Q: The target is a DUF7448 domain-containing protein: MEINKQDFEKVKDLLLYKKVIEWKEDYIILEDGTKVEVYCSDHDCCAWADGTFKNVELDAAITNVEYKVVKDNEWNEGRDTRESEAVLTLLHNQNVIAQNMVEADGGNGGYYYSVASLRIGNFELPILNA

The starting minibinder is: ETEEERRRRRIRKGLERMQDYILKLEEEHPNEKVAEIYELVKRLSEEEFARLLKYPELLHAIAALAR

Predicted structure:
């Protein structure tokens, strides 16, 4: 799913010009103590969603944020489900300093749904669904 | 990640979600039948769940009974 401009500007307002000081696969911590995570915020049955941080560089300030949907509810015959994939990218100038690999899976047979949400402190935004 | 690793990860995540889903239903709408379904689903191994995934109508019926 695409993020509207107002919501994306809010994401930027919460992230820009802050350093990442700690990270795990499921979250990062900014210098002001803000936790950033992507998690399954809603689902039916066995549908699931997830977000995993990779390629994190500490102590560099975030100067840009990009979000790219790579798959949007694409049917996968081998796995018998709908799949959505996206990448949230945090940049210092032109260098990647963090990526979150976002996934959503519609459950076996395509009967169900799932939502991945970005949470930044107290702000929460759905960013991918299947 | 290899295709096999992805399949195992997908099976694990799906099972965790189903268990969480049924537990939430029991908490929101306490019911002896839902509690029995949760006890059965809670005990499913990843291998057993993977076999259920091959029969989406059966898995759907189990989820529907919990509702």
């Amino acid at each position: 799913m695409e993020i509207n401009k107002q919501d994306f500007e809010k994401v930027k307002d919460l992230l820009l010009y802050k350093k990442v000081i700690e990270w795990k696969e499921d979250y990062i911590i900014l210098e002001d103590g803000t936790k950033v995570e992507v998690y399954c915020s809603d689902h039916d049955c066995c549908a699931w969603a997830d977000g995993t941080f990779k390629n994190v560089e500490l102590d560099a300030a975030i100067t840009n944020v990009e979000y790219k949907v790579v798959k949007d509810n694409e049917w996968n015959e081998g796995r018998d489900t709908r799949e959505s994939e996206a990448v949230l990218t945090l940049l210092h100038n032109q260098n990647v300093i963090a990526q979150n690999m976002v996934e959503a899976d519609g459950g076996n047979g395509g009967y169900y749904y799932s939502v991945a949400s970005l949470r930044i402190g107290n702000f929460e935004l759905p960013i991918l669904n299947a | 990640e290899t295709e096999e690793e992805r399949r195992r990860r997908r099976i694990r995540k799906g099972l965790e979600r189903m268990q969480d889903y049924i537990l939430k239903l029991e908490e929101e709408h306490p019911n002896e039948k839902v509690a029995e379904i949760y006890e059965l689903v809670k005990r499913l191994s990843e291998e057993e769940f993977a076999r259920l995934l091959k029969y989406p109508e059966l898995l759907h019926a189990i989820a529907a009974l919990a509702r």

A: Every structure and binding outcome here comes from prediction rather than measurement.

Q: Binder Phe49 grazes target Cys46, and binder Ala63 rests on target Cys45. Which direction does binding move with Phe49Leu + Ala63Tyr?

A: Sharply downward, in the prediction. No reliable pose emerges, so contacts cannot show which replacement is responsible. The starting design remains the parent, the design each mutant is built on and compared with.

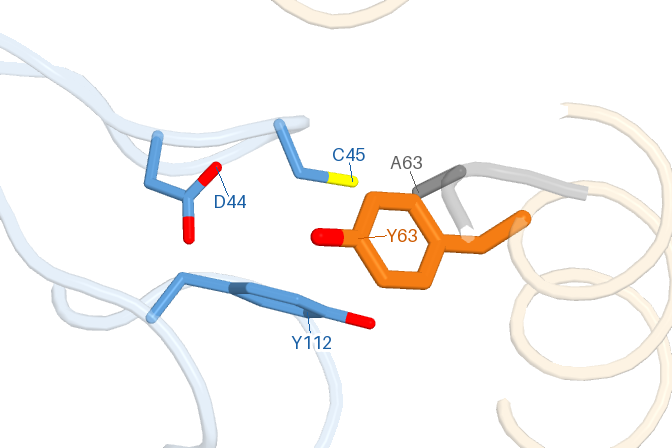
Ala63Tyr near target Asp44, Cys45 and Tyr112, with the old side chain gray, the new one orange and target residues blue. Each close-up shows one of several predicted models, with close polar atoms joined by dashes; some don't hold up in repeat predictions, and the text doesn't count them.

Q: Binder Pro56 skims target Asp80, Asn108, Gly109 and Tyr111, while binder His60 leans on target Tyr111 and hydrogen-bonds to Tyr112. True or false: Pro56Ala + His60Phe would cost some binding.

A: True, the predicted loss is large, and the binder's placement becomes uncertain. Phenylalanine cannot make histidine's side-chain hydrogen bond, and alanine lacks proline's rigidity, but the cause is unresolved.

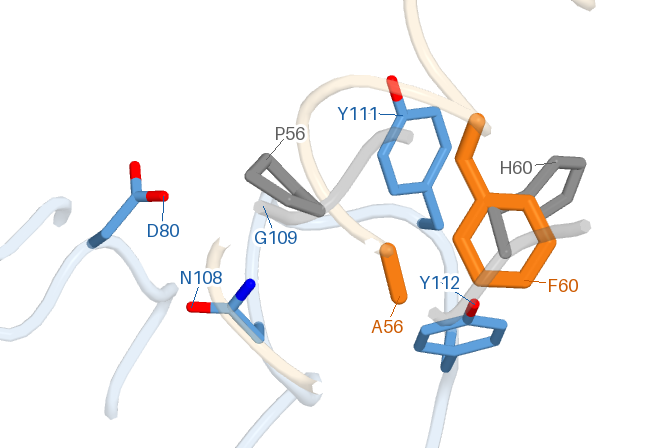
Pro56Ala + His60Phe overlaid on the parent's pose, near target Asn108, Tyr111 and Tyr112.

Q: Binder Met18 lies against target Cys45 and Cys46, with a backbone-to-backbone hydrogen bond to Cys45. Estimate whether Met18Lys + Pro56Leu improves, impairs or maintains binding.

A: It likely impairs binding severely, as no convincing complex is predicted. Lysine may put a charge where the cysteines favor a nonpolar neighbor, though replacing the proline could also matter.

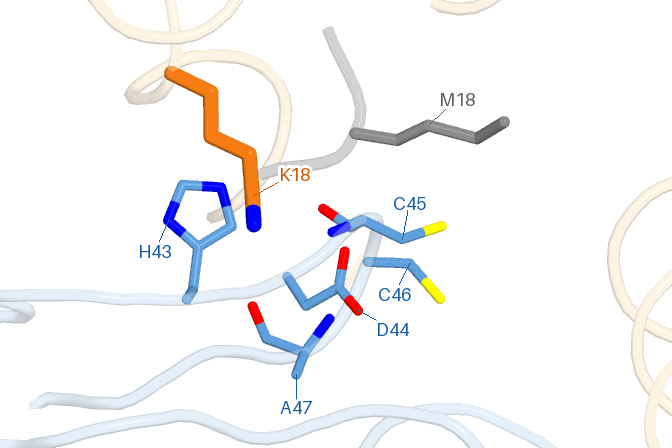
Met18Lys overlaid on the parent's pose, beside target His43 through Ala47.

Q: Binder Arg10 touches target Trp48, Arg79 and Thr81, hydrogen-bonds to the Arg79 backbone and pairs with Asp105. Binder Gly14 just reaches target Cys46 and Trp48. How would Arg10Leu + Gly14Trp fare against the parent?

A: Far worse by prediction, with no dependable pose. Tryptophan may be too large for the space beside the glycine, although its effect is not separable from the leucine's.

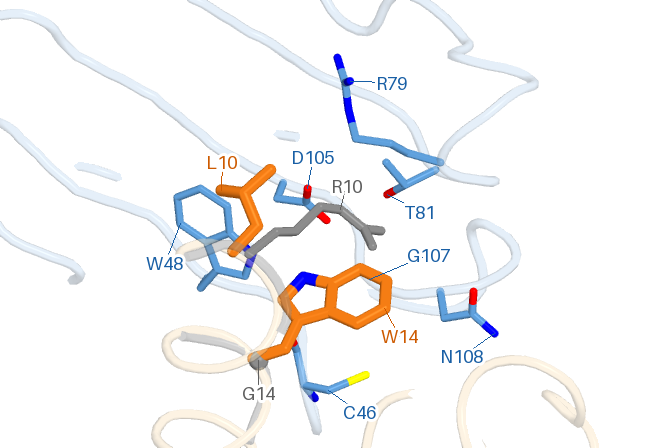
Arg10Leu + Gly14Trp overlaid on the parent's pose, near target Cys46, Trp48, Arg79 and Asp105.

Q: Binder Arg17 lies along target His43, Cys46, Ala47 and Trp48, its backbone hydrogen-bonded to His43. Before I order Gly14Ala + Arg17Val, does it hurt binding?

A: Yes, predicted binding suffers. Val17 contacts only target Cys46 and Trp48, which Ala14 still merely brushes. Binder Arg10 gains salt bridges, while binder Glu3 loses its bridge to target Arg79. Valine's poor helix propensity or crowding at position 14 might be responsible.

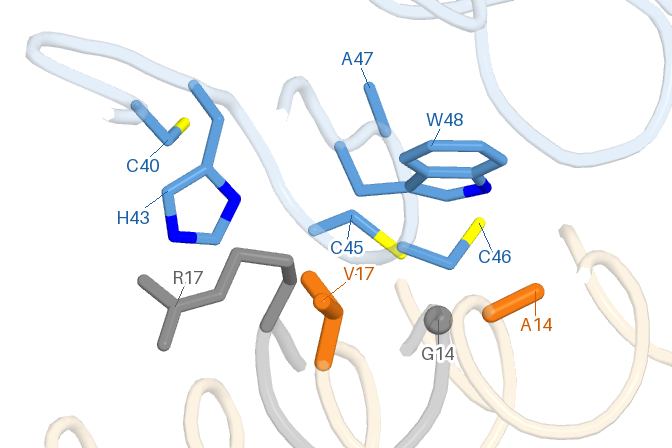
Gly14Ala + Arg17Val near target His43, Cys46 and Trp48.

Q: Binder Leu53 sits against target Asn108 and hydrogen-bonds to it through the backbone. Would you expect Leu53Gln + Pro56Leu to help engagement?

A: No, it is expected to hinder engagement badly, leaving no trustworthy pose. Both positions face the target loop around Asn108, so the fit there may be disrupted.

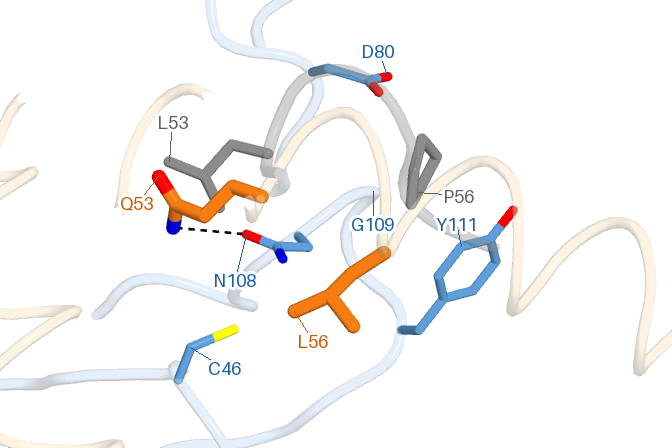
Leu53Gln + Pro56Leu near target Asp80, Asn108, Gly109 and Tyr111.

Q: Back to the binder's Arg10 and Gly14, both beside target Trp48. Which way does binding move with Arg10Lys + Gly14Ser?

A: Downward, as modelled. Lys10 pairs with target Glu83, Glu85 and Glu103 instead of Asp105, but sits near the positive Arg79. Ser14 hydrogen-bonds to target Trp48. The pose shifts, and binder Arg17 loses its hydrogen bond to target His43, so the new polar contacts may come at the expense of the overall fit.

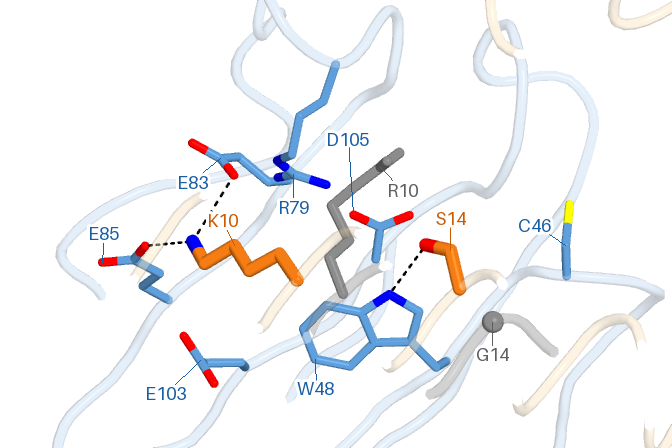
Arg10Lys + Gly14Ser near target Trp48, Arg79, Glu83, Glu85 and Glu103.

Q: Binder Arg6 bridges to target Glu85 and Glu103 but presses against the like-charged Arg79. True or false: Arg6Asp + Pro56Glu would cost binding.

A: False; predicted binding is about the same, and the parent stays. Asp6 pairs with target Arg79, which binder Glu3 releases, and Glu56 touches and hydrogen-bonds to target Tyr111. These gains plausibly offset the lost bridges.

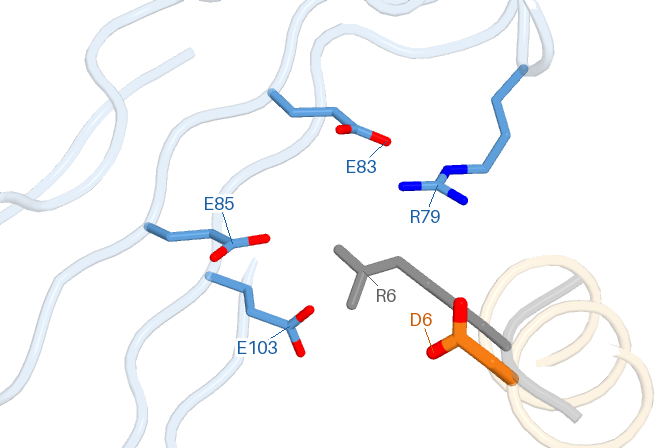
Arg6Asp near target Arg79, Glu83, Glu85 and Glu103.

Q: Binder Lys13 lies across target Trp48 and forms a salt bridge with Asp50. Does Lys13Leu + Pro56Leu improve, impair or maintain binding?

A: The prediction is a large impairment, without a settled pose. Leucine cannot supply that salt bridge, but every mutant containing Pro56Leu has fared this way, so the lysine's importance is uncertain.

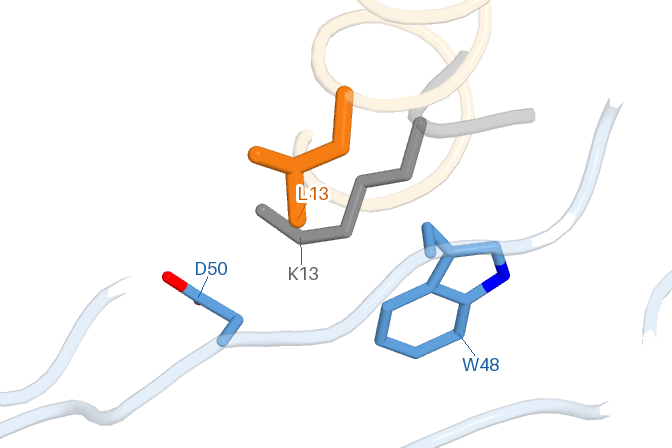
Lys13Leu beside target Trp48 and Asp50.

Q: Binder Leu59 lightly touches target Cys46, Asn108 and Tyr112. Were the binder to carry Arg17Leu + Leu59Met, again giving up the arginine beside target His43, how would it compare?

A: It is predicted to be much worse than the parent. No credible complex forms in the model, and since both new residues suit helices, there is no obvious explanation.

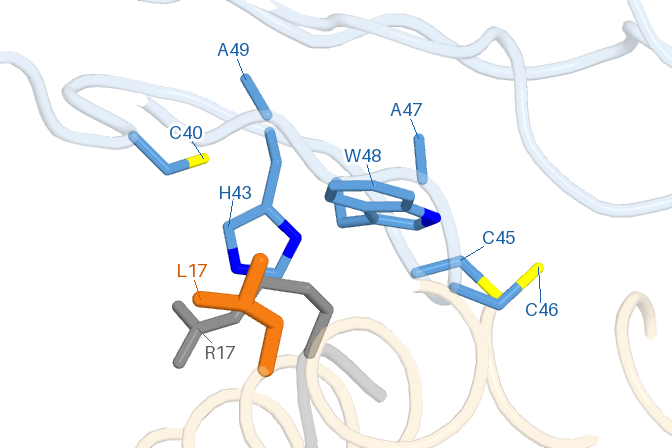
Arg17Leu near target His43, Cys46, Ala47 and Trp48.

Q: Binder Glu57 only grazes target Tyr111. Before Arg17Ala + Glu57Asp goes on the order sheet, does it hurt binding?

A: No, it is predicted to help, and this mutant becomes the parent. Ala17 keeps contact with target Cys46 and Trp48, Asp57 hydrogen-bonds to target Tyr111, and binder Arg10 adds bridges to target Glu83, Glu85 and Glu103. Small, helix-friendly alanine may seat well while the shorter acid meets the tyrosine, but neither can be credited alone.

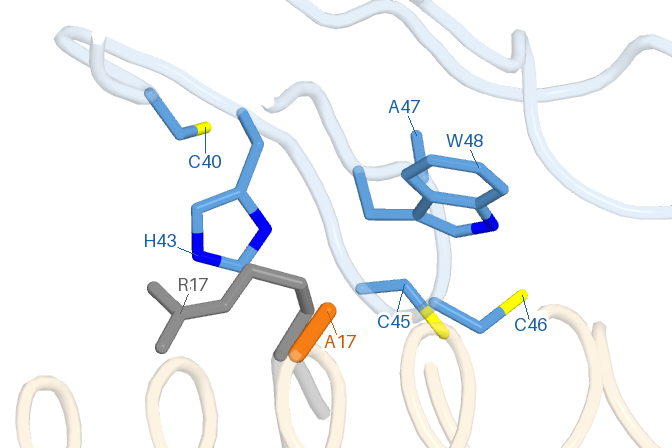
Arg17Ala near target His43, Cys46, Ala47 and Trp48.

Q: In this parent, Lys13 still meets target Trp48 and Asp50, and Phe49 skims target Cys46. Should Lys13Asp + Phe49Arg help engagement?

A: No, computed engagement falls steeply, with no clear docking position. Aspartate probably repels target Asp50, and arginine in place of phenylalanine could disturb the binder's own packing.

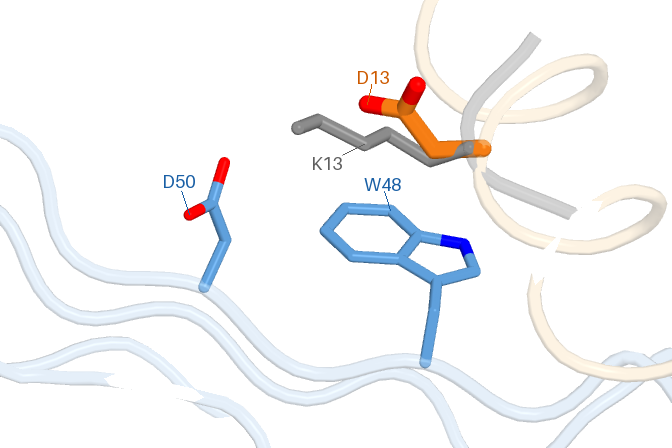
Lys13Asp overlaid on the parent's pose, beside target Trp48 and Asp50.

Q: Binder Arg9 pairs with target Glu103, and binder Ala63 touches target Cys45. Where does binding go with Arg9Lys + Ala63Glu?

A: Down, in the model. Lys9 keeps the bridge and also reaches target Asp50 and Trp48, while binder Arg10 loses target Trp48 and Glu83. Glu63 still touches target Cys45 but lies near Asp44, so repulsion between acids is a plausible cost.

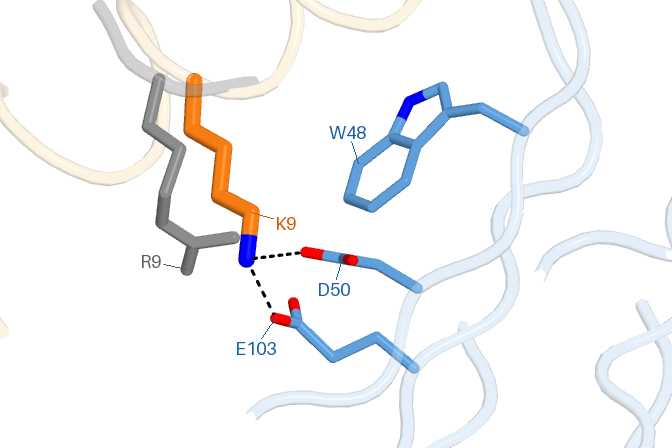
Arg9Lys near target Trp48, Asp50 and Glu103.

Q: Binder Arg67 forms a salt bridge with target Asp44, and binder Leu59 brushes target Cys46 and Tyr112. True or false: Leu59Val + Arg67His would cost binding.

A: True, predicted binding drops. Val59 settles against target Asn108, but His67 finds no lasting partner. Histidine is shorter and mostly uncharged, making the lost bridge a likely contributor.

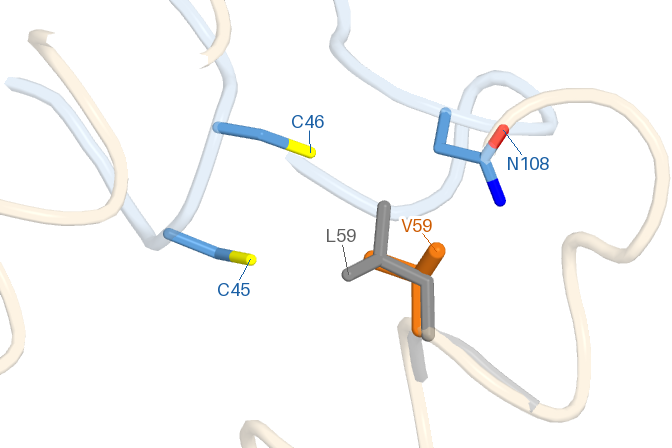
Leu59Val near target Cys45, Cys46 and Asn108.

Q: The parent's Leu53 rests on target Asn108, and its Pro56 on target Asn108 and Gly109. What is your estimate for Leu53Ala + Pro56Asn: improved, impaired or maintained?

A: Impaired, by prediction. The Ala53 backbone and Asn56 both hydrogen-bond to target Asn108, and Asn56 touches target Tyr111, but binder Asp57 loses its bond to that tyrosine. The added hydrogen bonds apparently do not make up for the fit that leucine and proline provide.

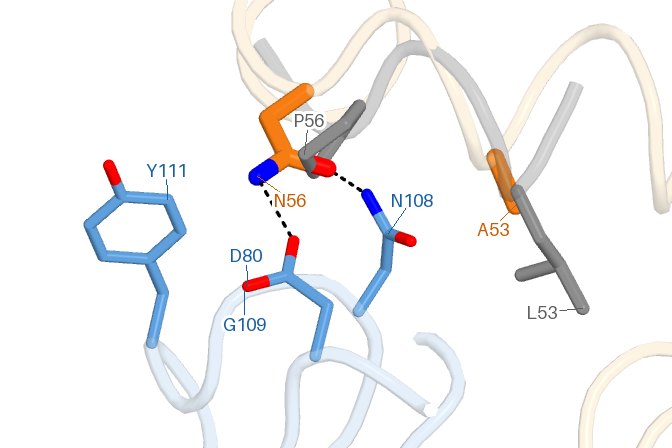
Leu53Ala + Pro56Asn near target Asn108, Gly109 and Tyr111.

Q: Binder Arg6 pairs with target Glu85 and Glu103, despite the nearby Lys71 and Arg79, and binder Arg9 shares Glu103. How would Arg6Glu + Arg9Glu fare relative to the parent?

A: Worse, according to the model. Neither new glutamate holds a stable contact, and binder Arg10 loses its bridge to target Glu85. This acidic patch seems to need some positive charge opposite it.

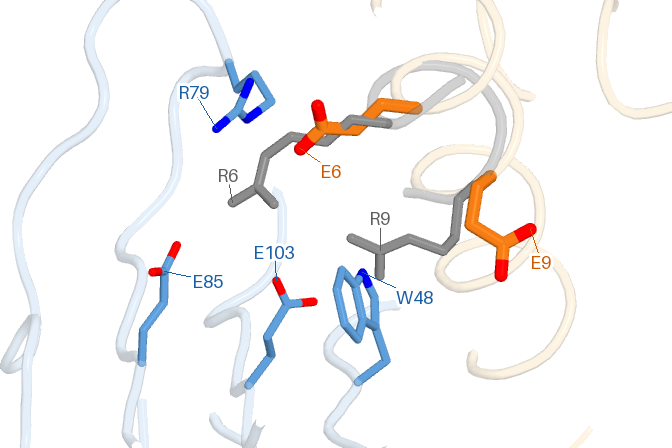
Arg6Glu + Arg9Glu near target Arg79, Glu85 and Glu103.

Q: Binder Asp57 hydrogen-bonds to target Tyr111, while binder His60 touches target Tyr111 and Tyr112 and hydrogen-bonds to the latter. Before I order Asp57Trp + His60Ile, does it hurt?

A: Yes, binding is expected to suffer. Ile60 still touches both tyrosines, with a backbone hydrogen bond to target Tyr112, but Trp57 has no consistent contact. Trading a hydrogen bond for unused bulk may explain the decline.

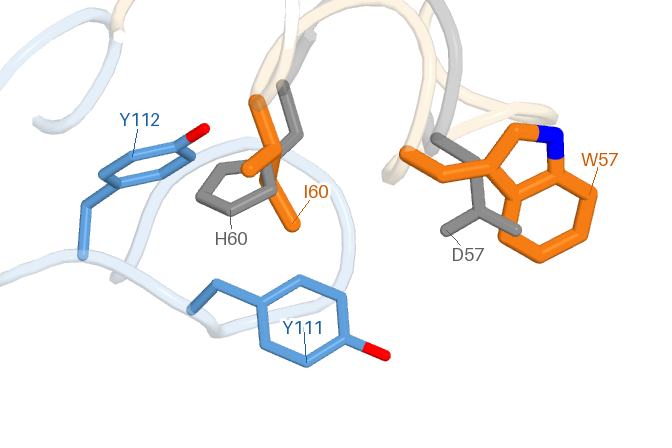
Asp57Trp + His60Ile beside target Tyr111 and Tyr112.

Q: Binder Arg10 now lies against target Trp48 and the like-charged Arg79, bridging to Glu83, Glu85, Glu103 and Asp105. Binder Ala63 still meets target Cys45. Would you expect Arg10Val + Ala63Phe to help?

A: Yes, it is predicted to help, and it becomes the parent. Val10 gives up the bridges but stays against target Trp48 and Arg79, and Phe63 rests on target Cys45. Binder Leu53 regains its backbone hydrogen bond to target Asn108, while binder Asp20 and His60 lose theirs to target His43 and Tyr112, respectively. Less repulsion at position 10, more nonpolar surface at 63, or both could account for the gain.

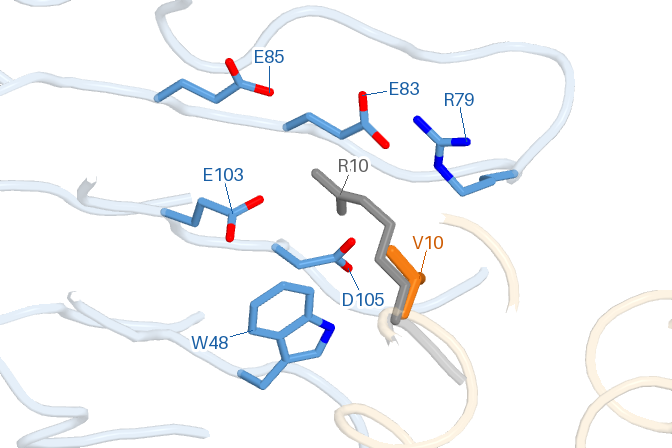
Arg10Val near target Trp48, Arg79, Glu83, Glu85, Glu103 and Asp105.

Q: With binder Leu53 on target Asn108 and binder Phe63 on target Cys45, which direction does Leu53Phe + Phe63Ala take binding?

A: Downward, as computed. Ala63 hardly reaches target Cys45, and Phe53 touches target Asn108 without the backbone bond. Binder Pro56 moves from target Asn108 and Gly109 to Tyr111, which loses its bond to binder Asp57. This fits a useful role for Phe63, although the disturbed loop contacts could equally be responsible.

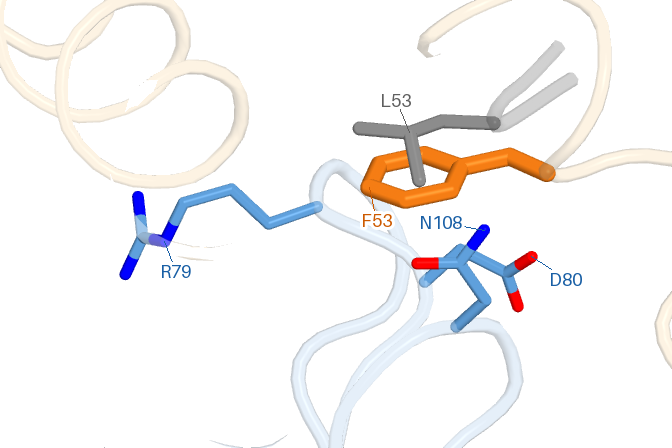
Leu53Phe near target Arg79, Asp80 and Asn108.

Q: Which design is best overall?

A: The one carrying Arg10Val + Arg17Ala + Glu57Asp + Ala63Phe, which is predicted to bind far better than the start and has a confidently modelled interface.

Its sequence is: ETEEERRRRVIRKGLEAMQDYILKLEEEHPNEKVAEIYELVKRLSEEEFARLLKYPDLLHAIFALAR

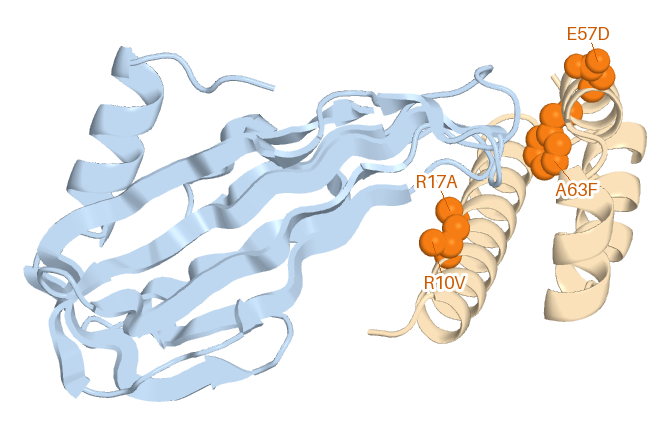
The final complex, with the target pale blue, the binder pale orange and side chains that differ from the start as orange spheres.

Q: What does this target want from a binder?

A: The predictions favor a first helix that begins with complementary charges: binder Glu3 opposite target Arg79, binder Arg6 and Arg9 at the target's Glu85 and Glu103 patch, and binder Lys13 opposite target Asp50. Around target Trp48 and Cys46 they favor compact, uncharged residues, namely binder Val10, Gly14 and Ala17.

Target Cys45 is best served by large hydrophobic or aromatic side chains, here binder Met18, Tyr21 and Phe63, while target Asp44 takes a hydrogen bond from binder Tyr21 and a salt bridge from binder Arg67. Along the target loop from Asn108 to Tyr112, the favored binder residues are an aliphatic Leu53, a rigid Pro56, a short hydrogen-bonding Asp57 and His60 against the tyrosines.

The predictions argue against acids at binder positions 13 or 63, or at 6 and 9 together, and against enlarging Gly14, charging position 18 or placing leucine at 56. Because the replacements come in pairs, these single-position preferences are inferences. Across the mutants, extra salt bridges and hydrogen bonds do not reliably raise predicted binding, and a good fit appears to matter at least as much.